# Changing a minibinder against a DUF2521 domain-containing protein

Target, a DUF2521 domain-containing protein from Bacillaceae: MNTVLNFTAFRKEKQQQYEREALKDFSLELLGRHYRHLAKGLKSLPGYPLEPAEEHCYDMAVESFLLGSAYSKFAKYGESPEEIMRRSKRELDALAAQLFYHLNQPMGEAAPFLEDTLRSLTREYVTTWWLEGYSKGIQRHKTRMKK

Starting binder, the first incumbent: MRRRLRSRRGRSKFFRFLLFLAFRVLYYFQKKGGFKNLGVDLSNFTVSTFEELIENMSPEEFREFIEAAREYFKETGREDKLEDFLELLEEIRQ

Predicted structure:
């Protein structure tokens, strides 16, 4: 099994290398802070499964951060952050929807009245992490040489 | 092959969670006075900073950190994740 380059395996390896480099700047302190802000209302719900919710939030923070970091490359073409975020709208909306789905599923009969609030909070959360990844991506472009 | 599987995207969600648990273990260990003041600004603590800390621990510091991790995972009901966490730490220290 000496085929030096399998195109699928090569793409996966480059993606993993990219993610590892981008995540070096991922703030663990901010991760806890943003989760606590989103989770304030959830903590008041009797029997709400907070540990699975925390896991989903952390996973989506990383995915949103990586998405924003990937889109930071368009800054060199003169686009505003707002224009660049619009390019990623479908993907960002999908991340927000995914997080909302996971956090809303256990709410069932316990708190249907919080659905709109949760939808807003999950969108704010992924958008905040997109902006963090975008900002760190910009900084990497400024400090890296043209290689 | 096994190292590639652990670093693949499909498994990275689990490692991301383990990295956050590592920060929580470090935080609790520090608050208990387990390390003499880490000398690290936790307000800017990143994945890179954590890896550097783990890499530079003495064998005795590492054993103490491992024991703190065992207690944390037991207290939080996450014992099923302990072996994967220890594996992550060993990879960092290679």
């Amino acid at each position: 099994m000496n085929t030096v380059l399998n195109f699928t395996a090569f793409r996966k390896e480059k993606q993993q290398q990219y993610e590892r480099e981008a995540l070096k700047d991922f703030s663990l302190e901010l991760l806890g802070r943003h989760y606590r802000h989103l989770a304030k209302g959830l903590k008041s719900l009797p029997g709400y499964p907070l540990e699975p919710a925390e896991e989903h939030c952390y996973d989506m923070a990383v995915e949103s951060f990586l998405l924003g970091s990937a889109y930071s490359k368009f800054a060199k073409y003169g686009e505003s952050p707002e224009e660049i975020m619009r390019r990623s709208k479908r993907e960002l909306d999908a991340l927000a929807a995914q997080l909302f789905y996971h956090l809303n599923q256990p709410m069932g009969e316990a708190a249907p009245f919080l659905e709109d609030t949760l939808r807003s909070l999950t969108r704010e959360y992924v958008t905040t992490w997109w902006l963090e990844g975008y900002s760190k991506g910009i900084q990497r472009h400024k400090t890296r040489m043209k290689k | 092959m096994r190292r590639r599987l652990r670093s693949r995207r499909g498994r990275s969600k689990f490692f991301r969670f383990l990295l956050f648990l590592a920060f929580r273990v470090l935080y609790y260990f520090q608050k208990k006075g387990g390390f003499k003041n880490l000398g690290v600004d936790l307000s800017n603590f990143t994945v890179s900073t954590f890896e550097e800390l783990i890499e530079n621990m003495s064998p005795e510091e590492f054993r103490e950190f491992i024991e703190a991790a065992r207690e944390y995972f037991k207290e939080t009901g996450r014992e099923d994740k302990l072996e994967d966490f220890l594996e992550l730490l060993e990879e960092i220290r290679q």

Every structure and binding outcome here comes from computation rather than experiment.

## Round 1: R8Y/R16G

Are the binder changes R8Y/R16G likely to strengthen binding?

Result: Yes, a large gain is predicted, making this the incumbent. Loop R8 sat near the like-charged target K12; Y8 has no lasting contact. In helix 1, R16 formed salt bridges with target E19, D59 and E63, whereas G16 hydrogen-bonds to D59 through its backbone. The binder resettles, bringing its F14 against target E55 and its F15 against target V62. Glycine may allow a closer approach, though neither change is isolated.

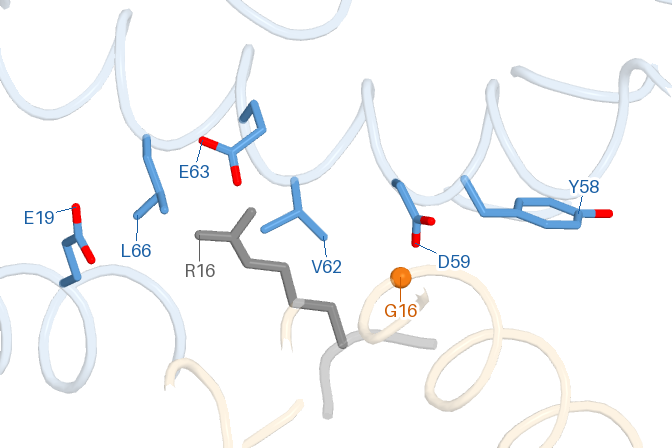
R16G near target E19, D59, V62 and E63, with the old side chain gray, the new one orange and target residues blue. Throughout, dashed lines are the polar contacts of just the one model drawn; a bond that most other predictions lack is treated as absent in the text.

## Round 2: F17M/F23Y

What is the predicted effect of F17M/F23Y?

Result: Positive, and both changes join the incumbent. In helix 1, M17 keeps phenylalanine's contacts with target E55, Y58 and D59, and Y23 still lies against target L28 and E29. Binder S7 newly meets target Q16, but these similar contacts leave the gain largely unexplained.

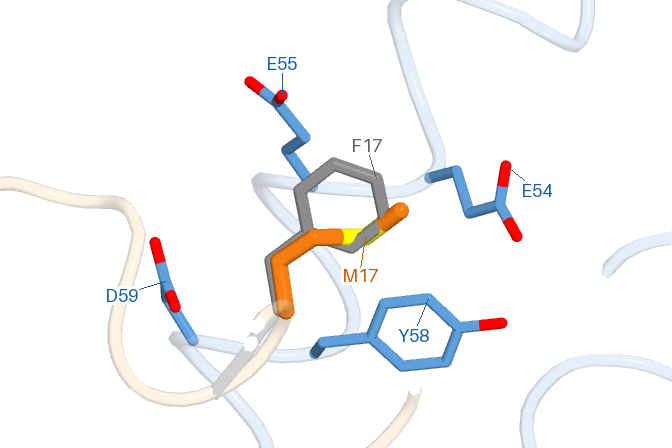
F17M beside target E55, Y58 and D59.

## Round 3: F20L/V47D

Is F20L/V47D expected to weaken binding?

Result: Yes, greatly, and the variant cannot be placed reliably. In the incumbent, F20 of helix 1 rests against target L31, G32 and Y58, while V47 of helix 3 meets target L23, K24 and F26. Leucine covers less surface, and aspartate brings charge into a largely nonpolar site; either could be responsible.

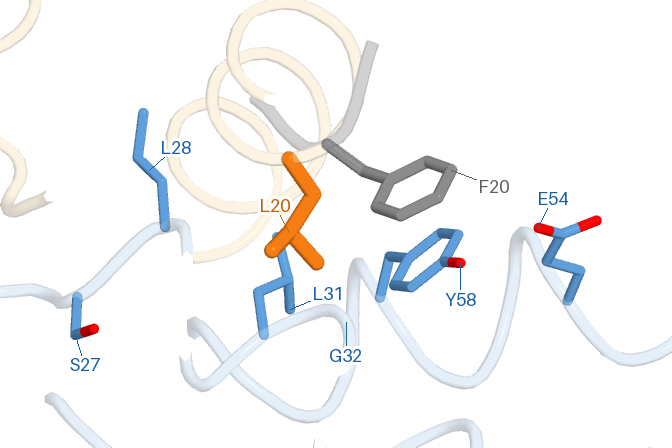
F20L, laid onto the earlier design's pose, near target L31, G32 and Y58.

## Round 4: R3Q/G16Y

Is R3Q/G16Y predicted to improve on the incumbent?

Result: No, it is a large step backward. Loop position 3 has no lasting contact either way. Y16 reaches target V62 but loses glycine's backbone bond to target D59, and binder F14 and L19 lose contacts too. The ring may hold helix 1 away.

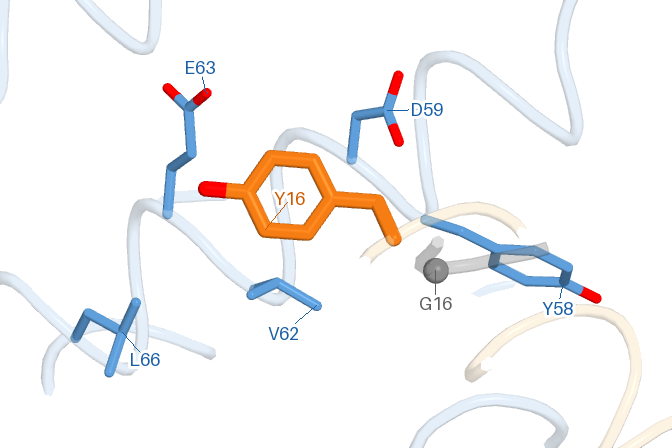
G16Y near target D59 and V62.

## Round 5: M17K/Y23V

How does M17K/Y23V rate for predicted binding?

Result: Very harmful, most likely. K17 only grazes target E55 and D59, losing methionine's contact with Y58. V23 keeps target L28 but not E29. The binder moves and gains salt bridges elsewhere, which apparently cannot replace the lost packing.

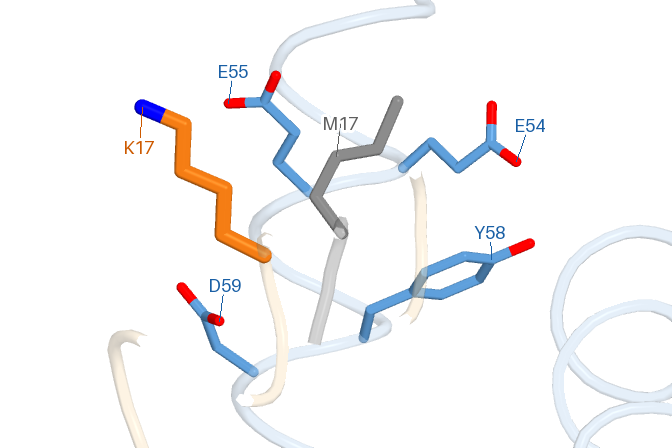
M17K near target E55, Y58 and D59.

## Round 6: F20E/F45Y

Is F20E/F45Y likely to strengthen binding?

Result: No, it is probably neutral. E20 loses target L31, keeps Y58 and hydrogen-bonds to the G32 backbone. Loop Y45 retains the backbone bond to target L28 but packs less. New polar contacts from binder R24 to target E54 and Y58 may compensate. This tolerance at position 20 casts suspicion on V47D in round 3.

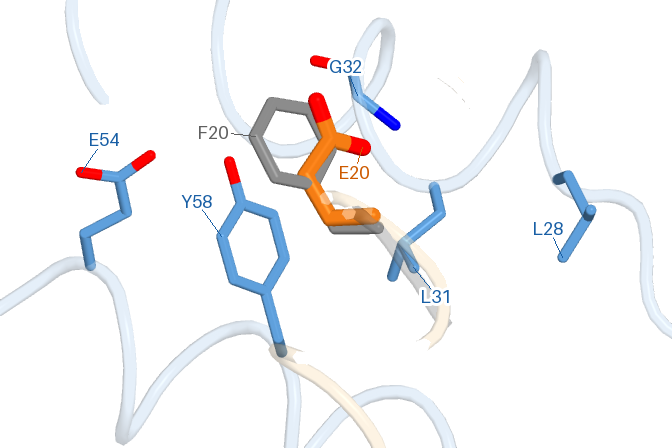
F20E near target L31, G32 and Y58.

## Round 7: K13Y/G16H

What is the computed effect of K13Y/G16H?

Result: Negative, strongly so. Loop K13 only brushed target E55 and D59; Y13 lies against both and hydrogen-bonds to E55. H16 bonds to target D59 and adds V62. Yet binder F14 and F50 lose contacts, and bulk at position 16 is again a plausible cause.

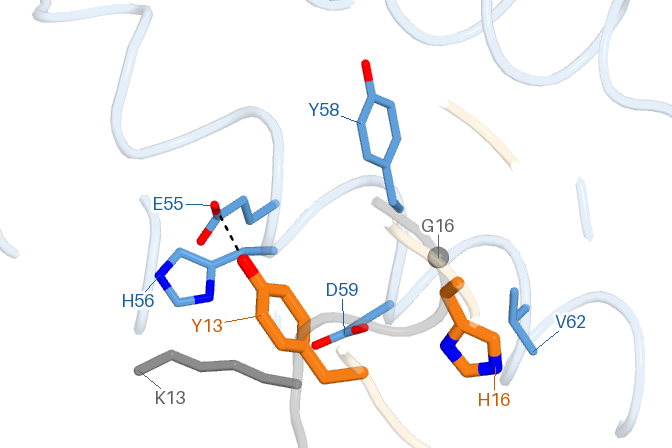
G16H and K13Y near target E55, D59 and V62.

## Round 8: Y8F/S43K

Is Y8F/S43K predicted to make a weaker binder?

Result: No, binding is about unchanged. Loop Y8 skims target E19, L23 and E63, while F8 has no persistent contact. Loop position 43 only grazes target E29 with either residue, so lysine gains no salt bridge.

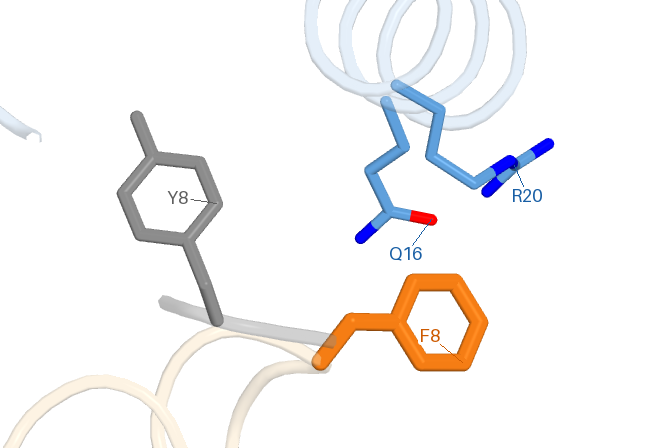
Y8F, with the old binder laid onto the new pose, near target Q16 and R20.

## Round 9: R2T/R9N

Is R2T/R9N predicted to beat the incumbent?

Result: No, they are roughly equal. Loop position 2 stays uninvolved. Loop R9 forms salt bridges with target E19 and E63, which neutral N9 gives up. Such pairs may be worth little on a potentially mobile loop.

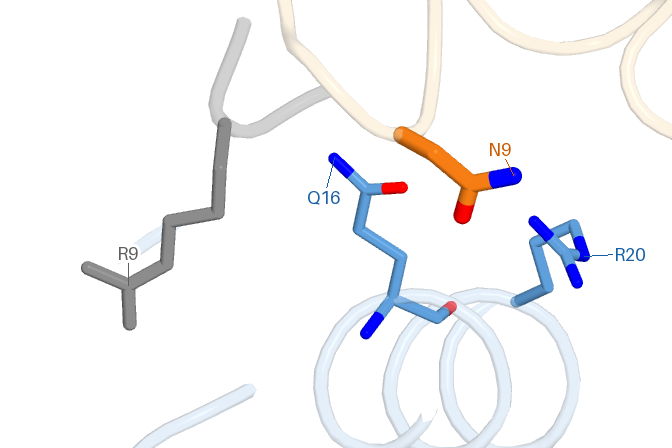
R9N, with the old binder laid onto the new pose, near target Q16 and R20.

## Round 10: L19F/Y23K

How does L19F/Y23K rate as a modification?

Result: A large loss of binding is predicted. In helix 1, F19 keeps leucine's contacts with target F26 and L28 and adds V62. K23 hardly reaches target L28 and E29, and binder F20 loses target L31. As in round 5, removing the ring at position 23 is a possible cause.

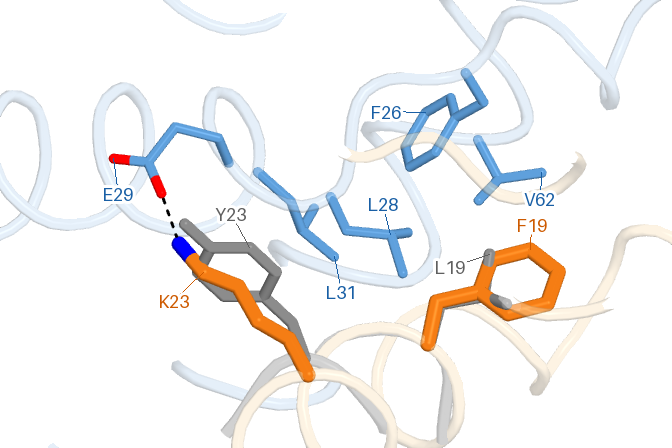
L19F and Y23K near target F26, L28, E29 and V62.

## Round 11: L5P/R9N

Is L5P/R9N likely to strengthen binding?

Result: No, it is probably neutral. Loop position 5 has no lasting contact as leucine or proline. N9 again surrenders the salt bridges to target E19 and E63, supporting the inference that they are dispensable.

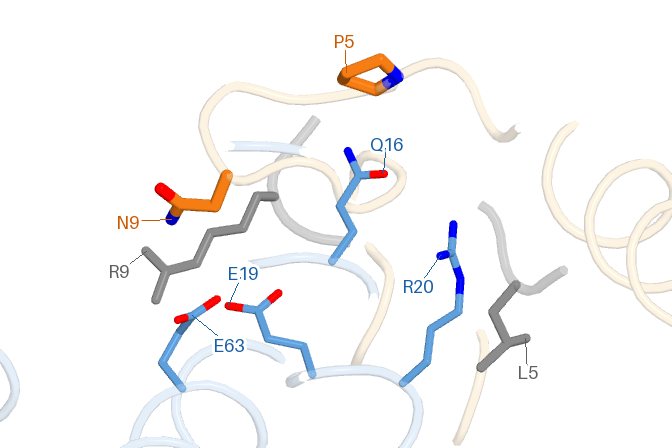
R9N and L5P near target Q16, E19, R20 and E63.

## Round 12: K13R/Y23F

What verdict describes the predicted effect of K13R/Y23F?

Result: Neutral. R13, like lysine, only brushes target E55 and D59. F23 covers target L28 and E29 as tyrosine does, suggesting that the ring matters more than its hydroxyl.

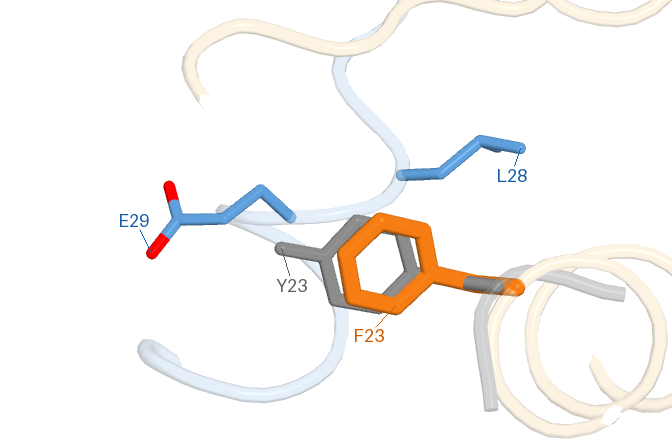
Y23F beside target L28 and E29.

## Round 13: K13E/K81R

Is K13E/K81R expected to weaken binding?

Result: No, it stays about the same. Position 13 seems too peripheral for charge reversal to matter, even near the acidic target E55 and D59. In helix 5, R81 preserves lysine's salt bridge with target E55.

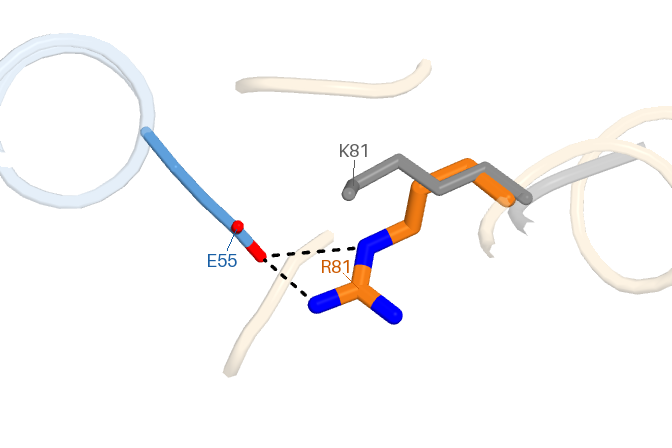
K81R beside target E55.

## Round 14: R3W/K13R

Is R3W/K13R a predicted improvement on the incumbent?

Result: No, it is roughly equal. W3 settles against target R20, where arginine had no lasting contact, and R13 remains marginal. An added contact in this loop brings no evident benefit.

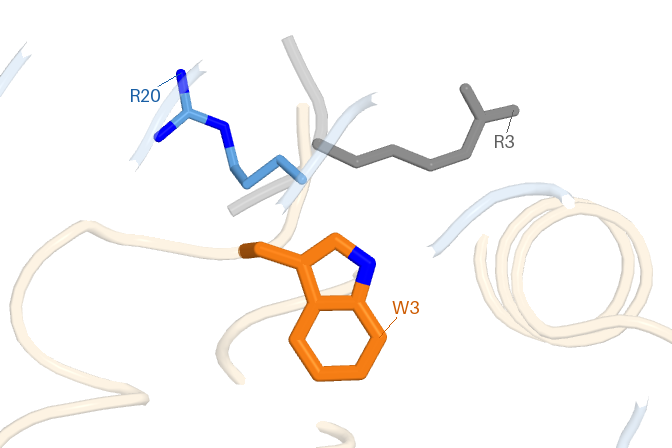
R3W, with the old binder laid onto the new pose, near target R20.

## Round 15: R3K/R78V

How does R3K/R78V rate for predicted binding?

Result: Neutral, most likely. K3 remains uninvolved. In helix 5, V78 cannot keep arginine's salt bridge with target E54, so that pair also appears dispensable.

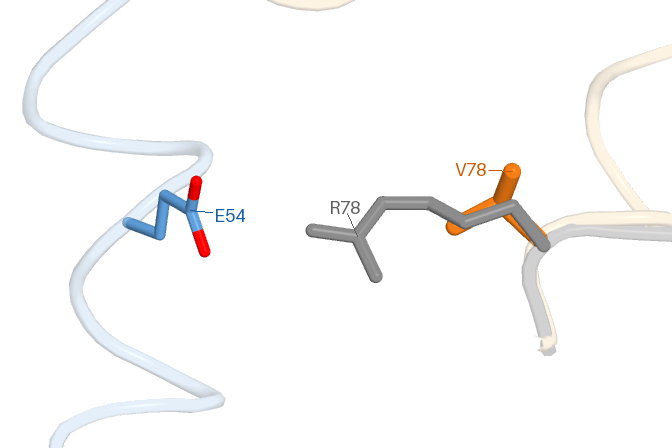
R78V near target E54.

## Round 16: Y8R/K81Y

Is Y8R/K81Y likely to strengthen binding?

Result: Yes, a gain is predicted, and this becomes the incumbent. Position 8 returns to arginine and loses its faint contacts. Y81 replaces the salt bridge to target E55 with a hydrogen bond and packing. Binder V47 gains target L28 as binder L19 loses it. A ring that both covers and bonds to E55 could explain the gain, but K81Y is not tested alone.

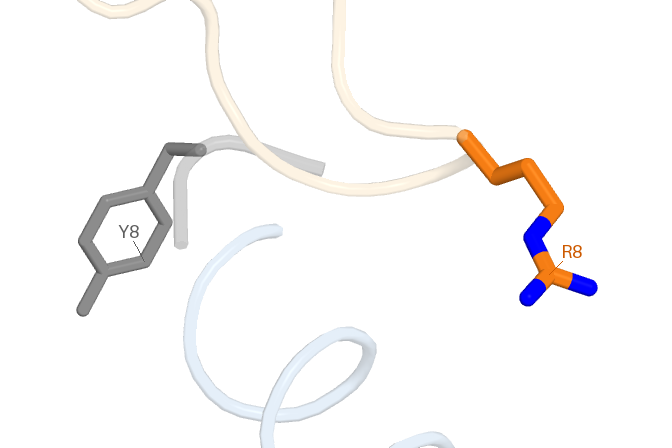
Y8R, with the old binder laid onto the new pose and no target residue close enough to draw.

## Round 17: R78K/D80K

What is the computed effect of R78K/D80K?

Result: Neutral. In helix 5, K78 keeps the salt bridge to target E54. D80 had no lasting contact and K80 merely skims target E55, probably too loosely for its charge to help.

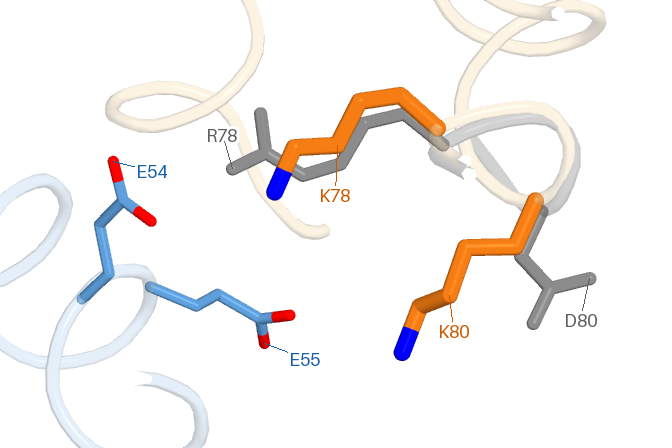
R78K and D80K near target E54 and E55.

## Round 18: G16R/Y23F

Is G16R/Y23F predicted to make a weaker binder?

Result: Yes, much weaker, with no reliable placement on the target. The changes replace the glycine bonded to target D59 and the tyrosine over target L28 and E29. Since Y23F is tolerated in round 12, arginine's bulk at position 16 is the likelier cause.

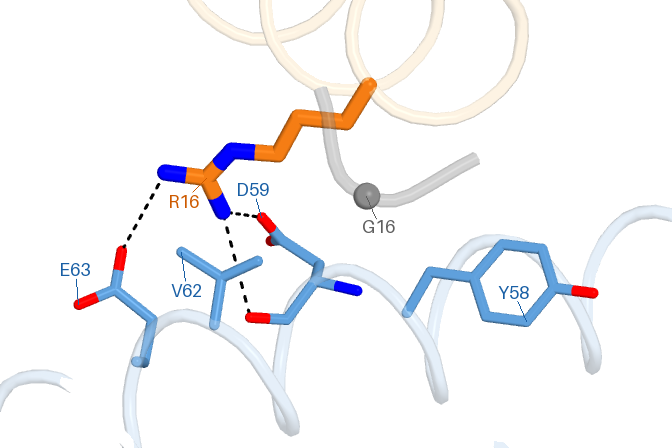
G16R near target Y58, D59, V62 and E63.

## What the predictions favor

The best design comes from round 16. It carries R16G/F17M/F23Y/K81Y and is predicted to bind far better than the start.

Final binder: MRRRLRSRRGRSKFFGMLLFLAYRVLYYFQKKGGFKNLGVDLSNFTVSTFEELIENMSPEEFREFIEAAREYFKETGREDYLEDFLELLEEIRQ

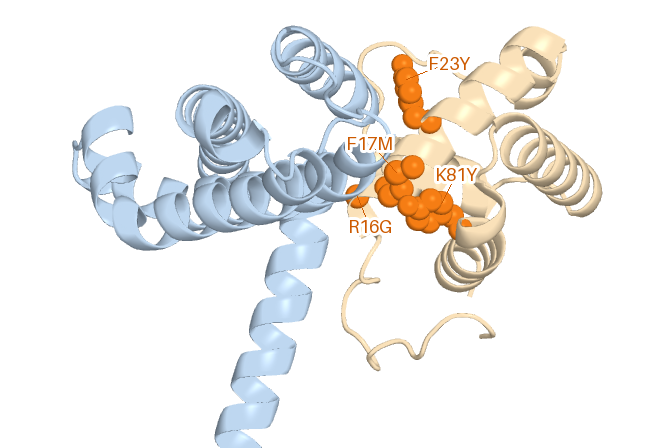
The final complex, with the target pale blue, the binder pale orange and side chains that differ from the start as orange spheres.

The predictions favor a close fit of binder helix 1. That means glycine at 16, bonding to target D59, a nonpolar side chain such as methionine at 17 against target E55 and Y58, and an aromatic ring at 23 over target L28 and E29. Binder F14, F15, L19 and F20 extend the packing, although position 20 tolerates glutamate alongside F45Y.

Binder residues 45 to 48 grip target K24 to L28 with backbone hydrogen bonds, around a nonpolar V47. The best design also sets tyrosine at 81 against target E55.

Bulk at 16, lysine at 17, loss of the ring at 23 and aspartate at 47 are best avoided, though each appears only in paired changes. Adjusting charges in the N-terminal loop or at 78 and 80 shows little predicted benefit on this evidence: despite its acidic surface, this target seems to reward snug packing more than added salt bridges.